# A nanobody against a phosphopantetheine-binding protein, one replacement at a time

The target is a phosphopantetheine-binding protein from Actinomycetes, and the binder is a nanobody of 120 residues.

Target sequence: MAQNTEIGENTTSSTSSPDIGARVRDVVGSLVPGGRREVETGDQLTDLGFDSLGTLELAMALETEFDLGEVPEGQAVEMATVGDIEKLVSSLIGPTAAPGPQ

Starting nanobody: QVQLQESGGGSVQAGGSLRLSCVASGSTSGILFMDWYRQAPGKQRELVAGIDGRGNTYYGDFVKGRFTISRDNAKNTVYLQMDSLKPEDTAVYYCAALAWRSGRLVEGYWGHGTQVTVSS

Predicted complex (target, then binder):
């Protein structure tokens, strides 16, 4: 009768391989104006309540989380959705770089 | 690398209208957001309105449809049309921009502010 059904679902990370997208969504969600919440790849930053100050804070948090030291000018794409940010961060880290602080 | 210059402030009677302008110059192709903030004496600076690179707009709760932000695609200019002004709208209004910057993701820029005074 006593059931252990809280496994897996209490572990919000369900992967053994790194998921840069999930880490990006966690950072975005932690900085949503009005309080932390879950965000999806398709969410627009303006719908989540980000203005320019909030987006600056988000960018600084992303730089820290992923140790982003330089941003090439060729990466001047729109930062309209969470997915745009996921794609940008993934391109800046590269396939051989370890995610996280370095 | 982005410079912002506000104009259009002044004094107006309650119920009146003003239109603020903010002209961006410098490296304007990388601008992602442009916002208006305001700060009254003794109060914290608060968001009034903003517009992103796709033209999506957002407003502070106190605006209640009285203000409209817009942009001129050709002039790197955003406008704040302020209608039905109240004495509580008296503040310095600041333009802000968020833009791409070489060597980091983004950077924020502020204008010098323009005074709006609404008499009862």
């Amino acid at each position: 009768m006593a059931q252990n059904t809280e496994i897996g679902e209490n572990t919000t990370s369900s992967t053994s391989s790194p998921d840069i997208g999930a880490r990006v969504r966690d950072v975005v969600g932690s900085l949503v104006p009005g309080g932390r919440r879950e965000v999806e790849t398709g969410d627009q930053l303006t719908d989540l309540g980000f203005d320019s100050l909030g987006t600056l804070e988000l960018a600084m948090a992303l730089e820290t989380e992923f140790d982003l030291g330089e941003v090439p000018e060729g990466q001047a794409v729109e930062m309209a959705t969470v997915g745009d940010i996921e794609k940008l961060v993934s391109s800046l880290i590269g396939p051989t770089a370890a995610p996280g602080p370095q | 690398q982005v410079q912002l210059q506000e104009s259009g402030g002044g004094s107006v009677q309650a119920g009146g209208s003003l239109r603020l302008s903010c002209v961006a110059s410098g490296s304007t192709s990388g601008i992602l957001f442009m916002d208006w903030y305001r700060q009254a004496p003794g109060k914290q600076r608060e968001l009034v309105a903003g517009i992103d690179g796709r033209g999506n707009t957002y407003y502070g709760d106190f605006v209640k449809g009285r203000f409209t932000i817009s942009r001129d695609n050709a002039k790197n200019t955003v406008y704040l049309q302020m209608d039905s002004l109240k004495p509580e709208d008296t503040a310095v209004y600041y333009c802000a921009a968020l833009a791409w910057r070489s060597g980091r993701l983004v950077e924020g820029y502020w204008g010098h502010g323009t005074q709006v005074t609404v008499s009862s």

Residues are numbered sequentially along each chain. Proteins of this family typically carry a phosphopantetheine arm on a conserved serine.

The site has two characters. One part is polar: the target's Q44, T46, D51 and S52. The other is greasy, with L56, A59, L68, V71, M79 and L88, and is edged by acids such as E63, E70, E78 and D84.

In the starting nanobody, D35 (CDR1) hydrogen-bonds to the target's S52, and F33 packs on S52 and T55. In CDR2, R54 forms salt bridges with E78 and D84, N56 hydrogen-bonds to Q44, and Y58 packs on T46 and D51. CDR3 covers the greasy part with L98, W100, L105 and V106.

Everything here, structures and outcomes alike, is computed by a structure prediction model; nothing has been measured in a laboratory. Each candidate is compared with the working design, meaning the best one so far.

## 1. D to G at position 35, R to K at position 54, R to Y at position 104

Q: Which direction does the predicted affinity for the target move with D to G at position 35, R to K at position 54 and R to Y at position 104?

A: Downward, so the working design stays as it is. The model no longer places this candidate confidently, so its new contacts can't be read. Before the change, D35 hydrogen-bonds to S52 of the target, R54 bridges E78 and D84, and R104 in CDR3 only grazes E63 and V71. Glycine has no side chain to replace the aspartate's hydrogen bonds, which may contribute, but the three replacements can't be separated here.

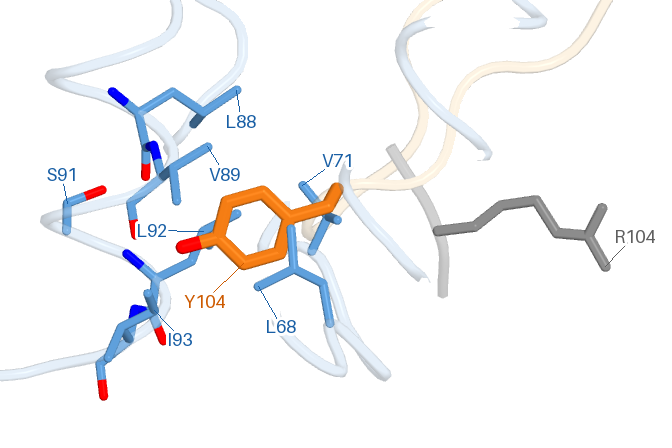
Close-up of R to Y at position 104, old side chain gray and new one orange, with the target's L68, V71, L88, V89, S91, L92 and I93 in blue. Each close-up shows one of several predicted models, with close polar atoms joined by dashes; the text counts only contacts that most of the models share.

## 2. D to N at position 52, L to F at position 98, L to I at position 105

Q: Would you be so kind as to tell me whether the variant with D to N at position 52, L to F at position 98 and L to I at position 105 is predicted to bind more tightly or more loosely than the working design?

A: More loosely, unfortunately, and it is set aside. Again the model settles on no reliable placement. In the working design, D52 (CDR2) makes only light contact with T46, while two CDR3 leucines do more: L98 packs on S52, T55 and L56, and L105 on A59, E63, L68 and V71. Reshaping both leucines may upset a close greasy fit, though nothing here shows which replacement matters.

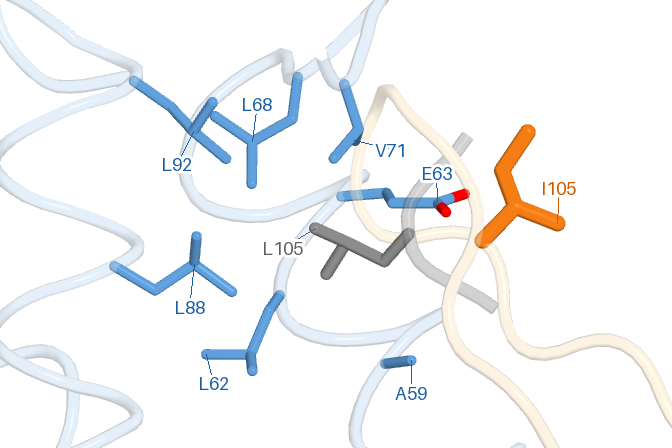
Close-up of L to I at position 105, with the target's A59, L62, E63, L68, V71, L88 and L92.

## 3. L to I at position 32

Q: Does L to I at position 32 weaken the predicted interaction between the binder and the target?

A: No, the interaction is essentially unaffected, and the working design is kept. Position 32 is in CDR1, where leucine packs on the target's M79, and isoleucine does the same. The two side chains are similar in size and equally greasy, which probably explains the tie. The binder's Y37 loses its packing on L53, at no visible cost.

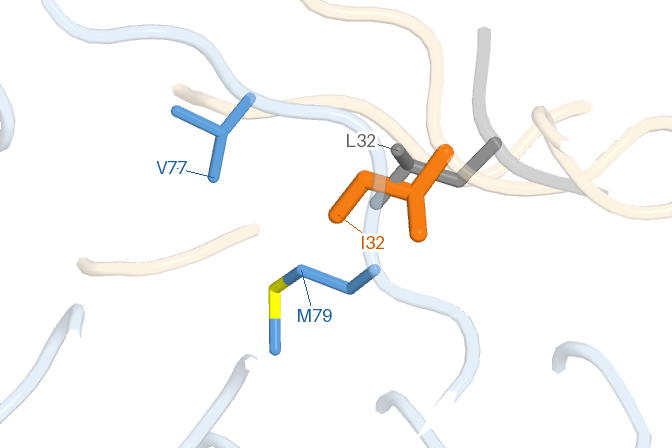
Close-up of L to I at position 32, with the target's V77 and M79.

## 4. V to L at position 106

Q: What happens to predicted binding in the variant with V to L at position 106?

A: It likely stays put, and valine remains in the working design. This CDR3 valine packs on the target's L56 and A59. The leucine keeps A59, gives up L56, and reaches T55 and M79 instead. One set of greasy contacts is traded for another, which fits an even result.

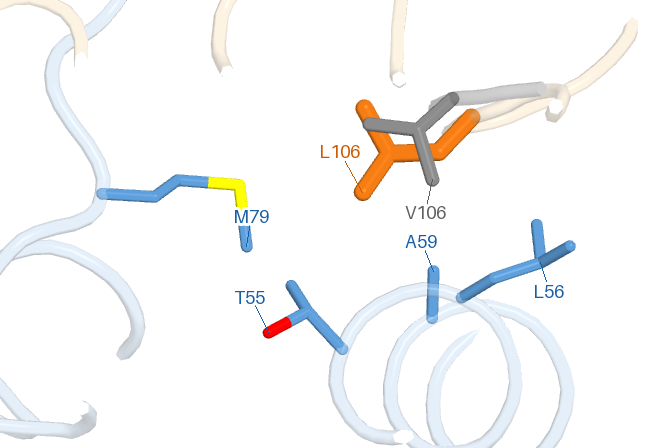
Close-up of V to L at position 106, with the target's T55, L56, A59 and M79.

## 5. D to S at position 35

Q: I'm sorry to bother you, but could you say whether D to S at position 35 is predicted to be a favourable change for binding the target?

A: No, unfavourable; the aspartate stays. In the working design, D35 hydrogen-bonds to both the side chain and the backbone of the target's S52. With serine, the model loses confidence in the whole placement. Serine can still hydrogen-bond, but it is shorter and uncharged, so it probably can't stand in for the aspartate.

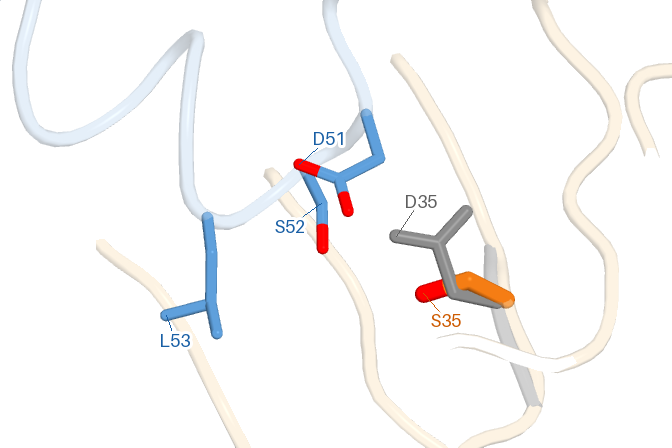
Close-up of D to S at position 35, with the target's D51, S52 and L53.

## 6. D to W at position 52

Q: What would you expect if D to W at position 52 were applied to the binder and then tested against the target?

A: Expect weaker binding, likely, so this candidate is dropped. D52 in CDR2 has only a light touch on the target's T46, so there is little contact to lose. Yet with tryptophan the predicted pose becomes unreliable. The likeliest reason is size: a large aromatic ring may not fit where a small side chain sat.

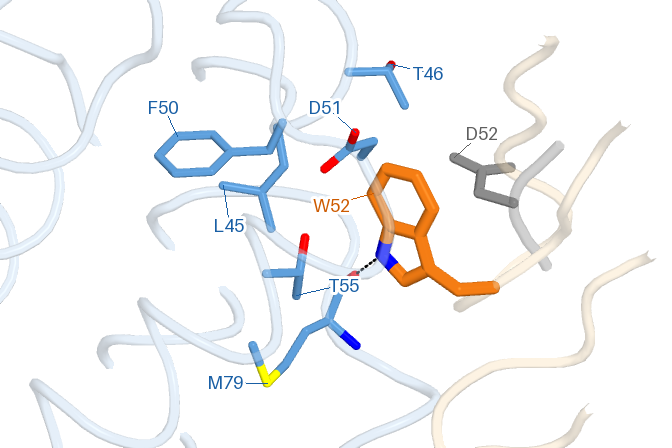
Close-up of D to W at position 52, with the target's L45, T46, F50, D51, T55 and M79.

## 7. R to N at position 54, Y to W at position 58, G to K at position 108

Q: Which direction does the predicted affinity move with R to N at position 54, Y to W at position 58 and G to K at position 108?

A: Downward, and the working design stands. The model can't place this candidate with confidence. Beforehand, R54 bridges the target's E78 and D84, Y58 packs on T46 and D51, and G108, late in CDR3, just brushes L56. Asparagine can't form those salt bridges, and lysine brings a charge close to a leucine. Either could hurt, but the replacements came together and share the blame.

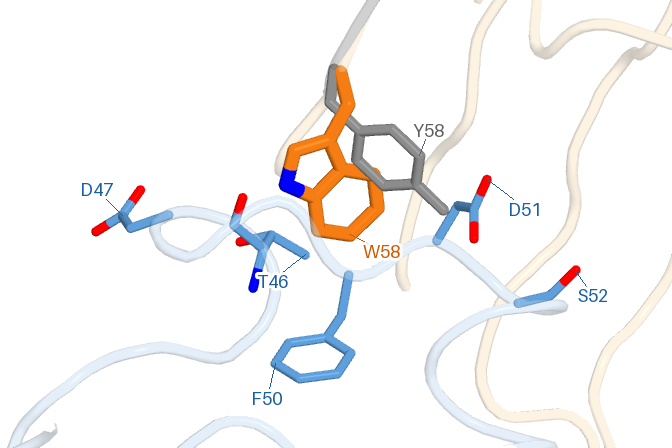
Close-up of Y to W at position 58, with the target's T46, D47, F50, D51 and S52.

## 8. L to K at position 105

Q: Is the variant with L to K at position 105 predicted to bind the target more tightly or more loosely than the working design?

A: More loosely, and leucine is retained. In CDR3, L105 packs on the target's A59, E63, L68 and V71, and its backbone hydrogen-bonds to E63. With lysine no dependable pose emerges. E63 might have welcomed a positive charge, but the neighbouring greasy residues probably would not.

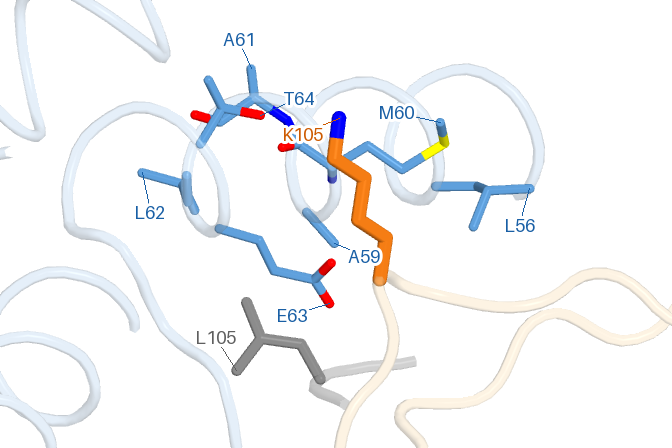
Close-up of L to K at position 105, with the target's L56, A59, M60, A61, L62, E63 and T64.

## 9. R to Y at position 54, S to P at position 102, G to F at position 108

Q: Do R to Y at position 54, S to P at position 102 and G to F at position 108 weaken the predicted interaction?

A: No, the interaction tightens, and all three replacements join the working design. Y54 loses the arginine's salt bridges with E78 and D84 but still packs on the target's A80. P102, where serine had no steady contact, now packs on E73, and F108 packs on S52 and L56. Some packing by Y37, L47 and Y58 disappears. The added greasy surface in CDR3 may outweigh these losses, though the three effects are not separated.

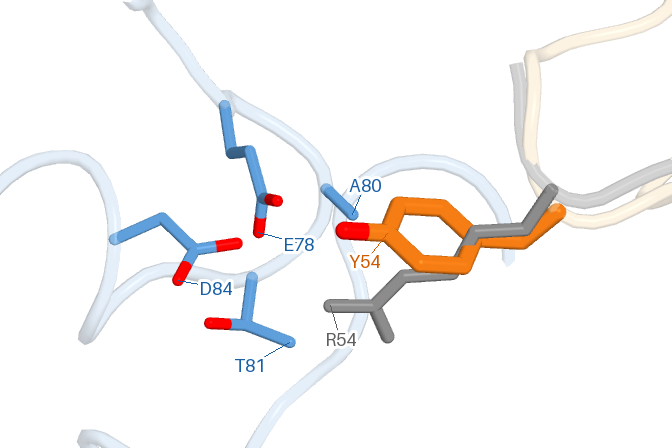
Close-up of R to Y at position 54, with the target's E78, A80, T81 and D84.

## 10. Y to N at position 54

Q: What happens to predicted binding in the variant with Y to N at position 54?

A: It likely stays about where it was, and the tyrosine is kept. Y54 packs on the target's A80, whereas N54 makes only slight contact with E78 and A80. F33 also loses its packing on T46. Since so little changes in the outcome, the tyrosine's contact is probably worth little by itself.

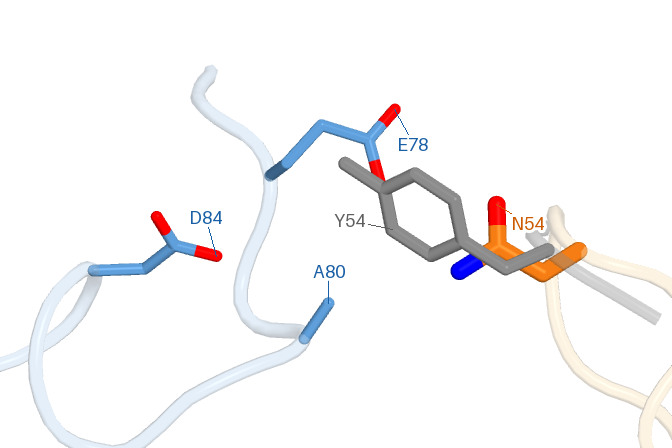
Close-up of Y to N at position 54, with the target's E78, A80 and D84.

## 11. R to Y at position 104

Q: Could you say whether R to Y at position 104 is predicted to be a favourable change for binding?

A: Neutral, neither favourable nor harmful, so arginine stays. Before and after, the CDR3 side chain here only skims the target's E63 and V71. With such light contact on both sides of the swap, an even result is no surprise.

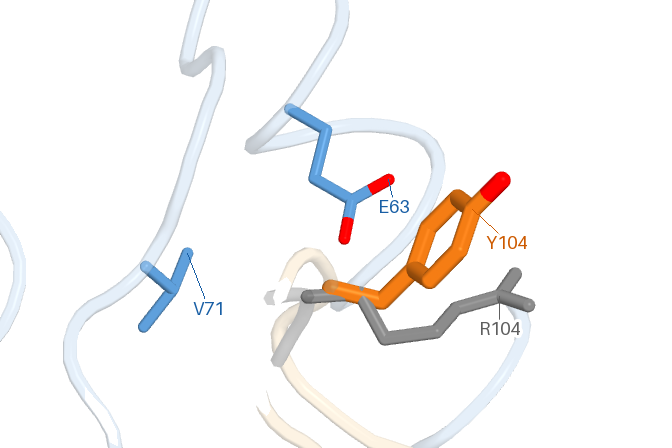
Close-up of R to Y at position 104, with the target's E63 and V71.

## 12. V to L at position 106

Q: What would you expect if V to L at position 106 were applied to the present working design and then tested?

A: Expect stronger binding, probably; leucine is carried forward. Here V106 packs on the target's L56, and L106 packs on T55 and A59 instead. Nearby, Y54 gains packing on E78, W100 on Q75 and L105 on V71, while F33 loses T46. The same replacement was neutral in the original background, so its value seems to depend on the surrounding loop. The larger leucine may suit the reshaped CDR3 better.

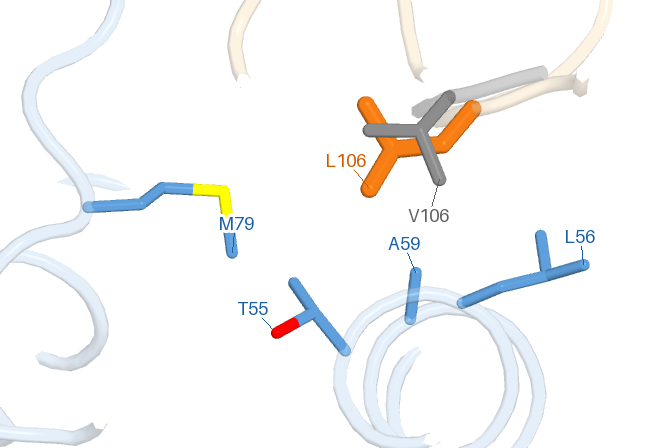
Close-up of V to L at position 106, with the target's T55, L56, A59 and M79.

## 13. E to G at position 107

Q: Which direction does the predicted affinity move with E to G at position 107?

A: Upward, and glycine enters the working design. E107 in CDR3 has no steady contact with the target, and G107 merely brushes L56. W100 even loses its packing on Q75. The contacts don't explain the gain.

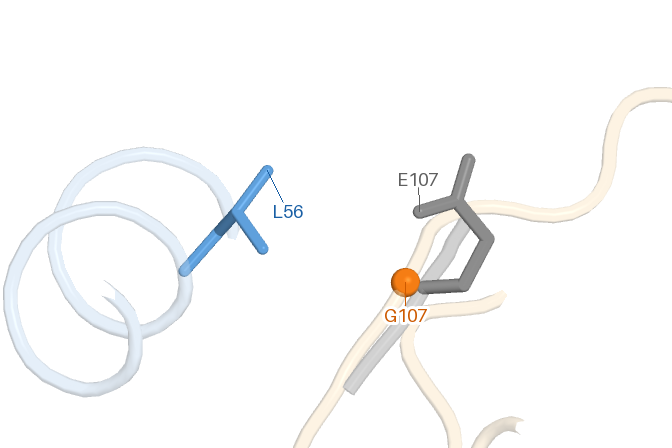
Close-up of E to G at position 107, with the target's L56.

## 14. F to Y at position 33, Y to F at position 58, G to K at position 103

Q: Is the variant with F to Y at position 33, Y to F at position 58 and G to K at position 103 predicted to bind more tightly or more loosely than the working design?

A: More loosely, so none of the three is kept. Y33 holds its packing on the target's S52 and T55 and adds a hydrogen bond to T55. F58 still packs on D51 and S52 but can't make the tyrosine's hydrogen bond to the backbone of S52. K103 packs on E70, where the glycine's backbone had hydrogen-bonded. W100 gains a hydrogen bond to the backbone of V77. The lost hydrogen bonds may outweigh the new ones, but the cause can't be pinned to one position.

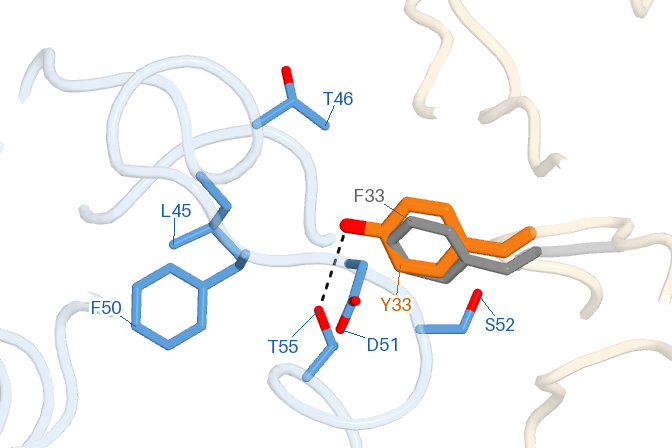
Close-up of F to Y at position 33, with the target's L45, T46, F50, D51, S52 and T55.

## 15. L to V at position 105

Q: Does L to V at position 105 weaken the predicted interaction?

A: No, it tightens, and valine is carried forward. This is unexpected from the local contacts alone: L105 packs on the target's A59, E63 and V71, with a backbone hydrogen bond to E63, while V105 has no steady contact at all. But the whole pose shifts. W100 now packs on A59 and L62, giving up V77, and N56 hydrogen-bonds to Q44. Perhaps the smaller valine lets the tryptophan take over the greasy surface.

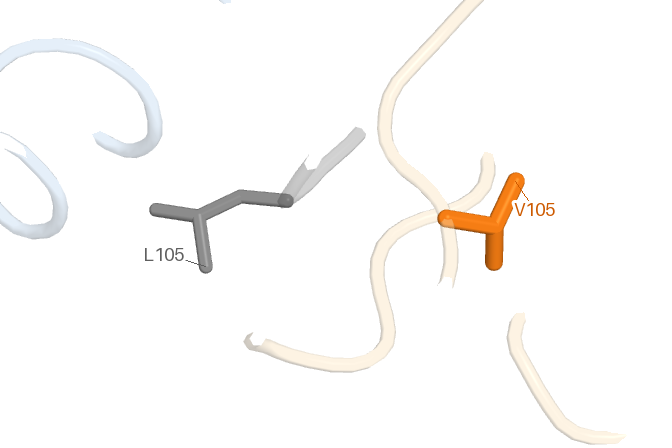
Close-up of L to V at position 105, the old binder laid onto the new pose, with no target residue near enough to be drawn.

## 16. G to R at position 103

Q: What happens to predicted binding in the variant with G to R at position 103?

A: It likely goes down, and by a wide margin; glycine stays. G103 lightly touches the target's E63, G69 and E70, whereas R103 makes no lasting contact, despite the acids nearby. W100 loses its packing on A59 and L62 and its hydrogen bond to E63, regaining only V77. A long side chain here probably disturbs the loop that positions the tryptophan.

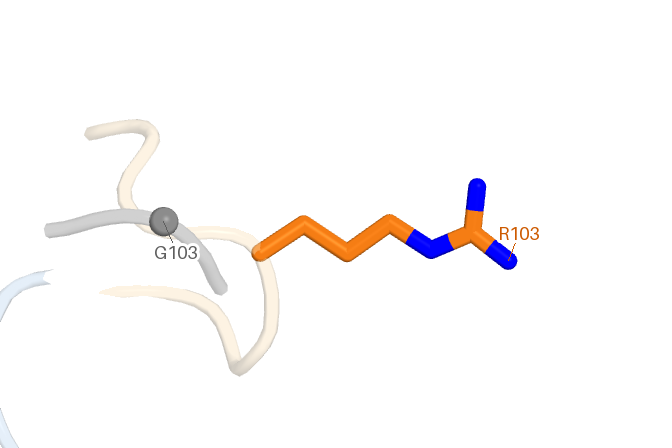
Close-up of G to R at position 103, the old binder laid onto the new pose, with no target residue near enough to be drawn.

## The best design, and what this target wants

The best design is the one that gained V105. It differs from the start by Y54, P102, V105, L106, G107 and F108, and is predicted to bind far better.

Final nanobody: QVQLQESGGGSVQAGGSLRLSCVASGSTSGILFMDWYRQAPGKQRELVAGIDGYGNTYYGDFVKGRFTISRDNAKNTVYLQMDSLKPEDTAVYYCAALAWRPGRVLGFYWGHGTQVTVSS

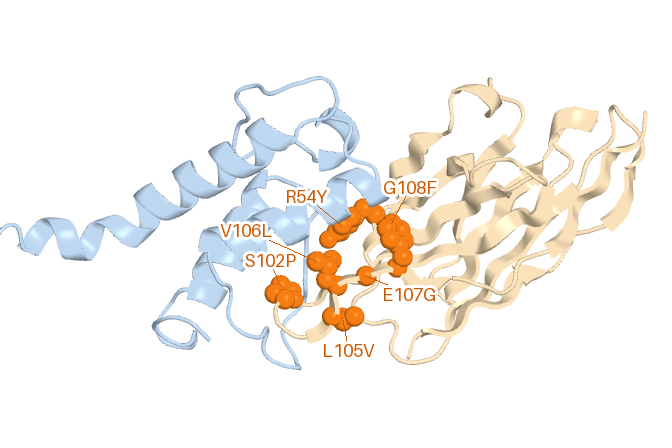
The whole final complex, target pale blue and binder pale orange, with the side chains that differ from the start shown as orange spheres.

The predictions favor a binder that treats the two parts of this site differently. On the polar side, keep D35, which hydrogen-bonds to the target's S52; serine costs binding on its own. N56, hydrogen-bonded to Q44, and Y58, hydrogen-bonded to the backbone of S52, also belong to the final interface. Y58 is best left alone, though W and F there were tried only alongside other replacements.

On the greasy side, W100 is the centerpiece, packing on A59, L62, L68, M79 and L88 and hydrogen-bonding to E63. Around it, L98, P102, L106 and F108 supply more greasy surface. Leucine at 106 helps in the later background but not in the first, and the benefit of P102 and F108 is known only as part of a trio with Y54.

Position 105 tolerates a modest greasy side chain but not, it seems, a lysine. Its valine apparently helps by letting the pose shift, not by touching the target. Position 103 should stay glycine: arginine is strongly disfavored, and lysine appeared only in a losing group. Avoid a bulky tryptophan at 52 as well.

Other positions are more forgiving. Isoleucine matches leucine at 32, asparagine matches tyrosine at 54, and tyrosine matches arginine at 104, although R104 does form a salt bridge with E70 in the final pose. Glycine at 107 is favored for reasons the contacts don't reveal.

The broader lesson is that a nearby acid on the target is no guarantee that a positive charge will help, and that a replacement's worth can change with the design around it.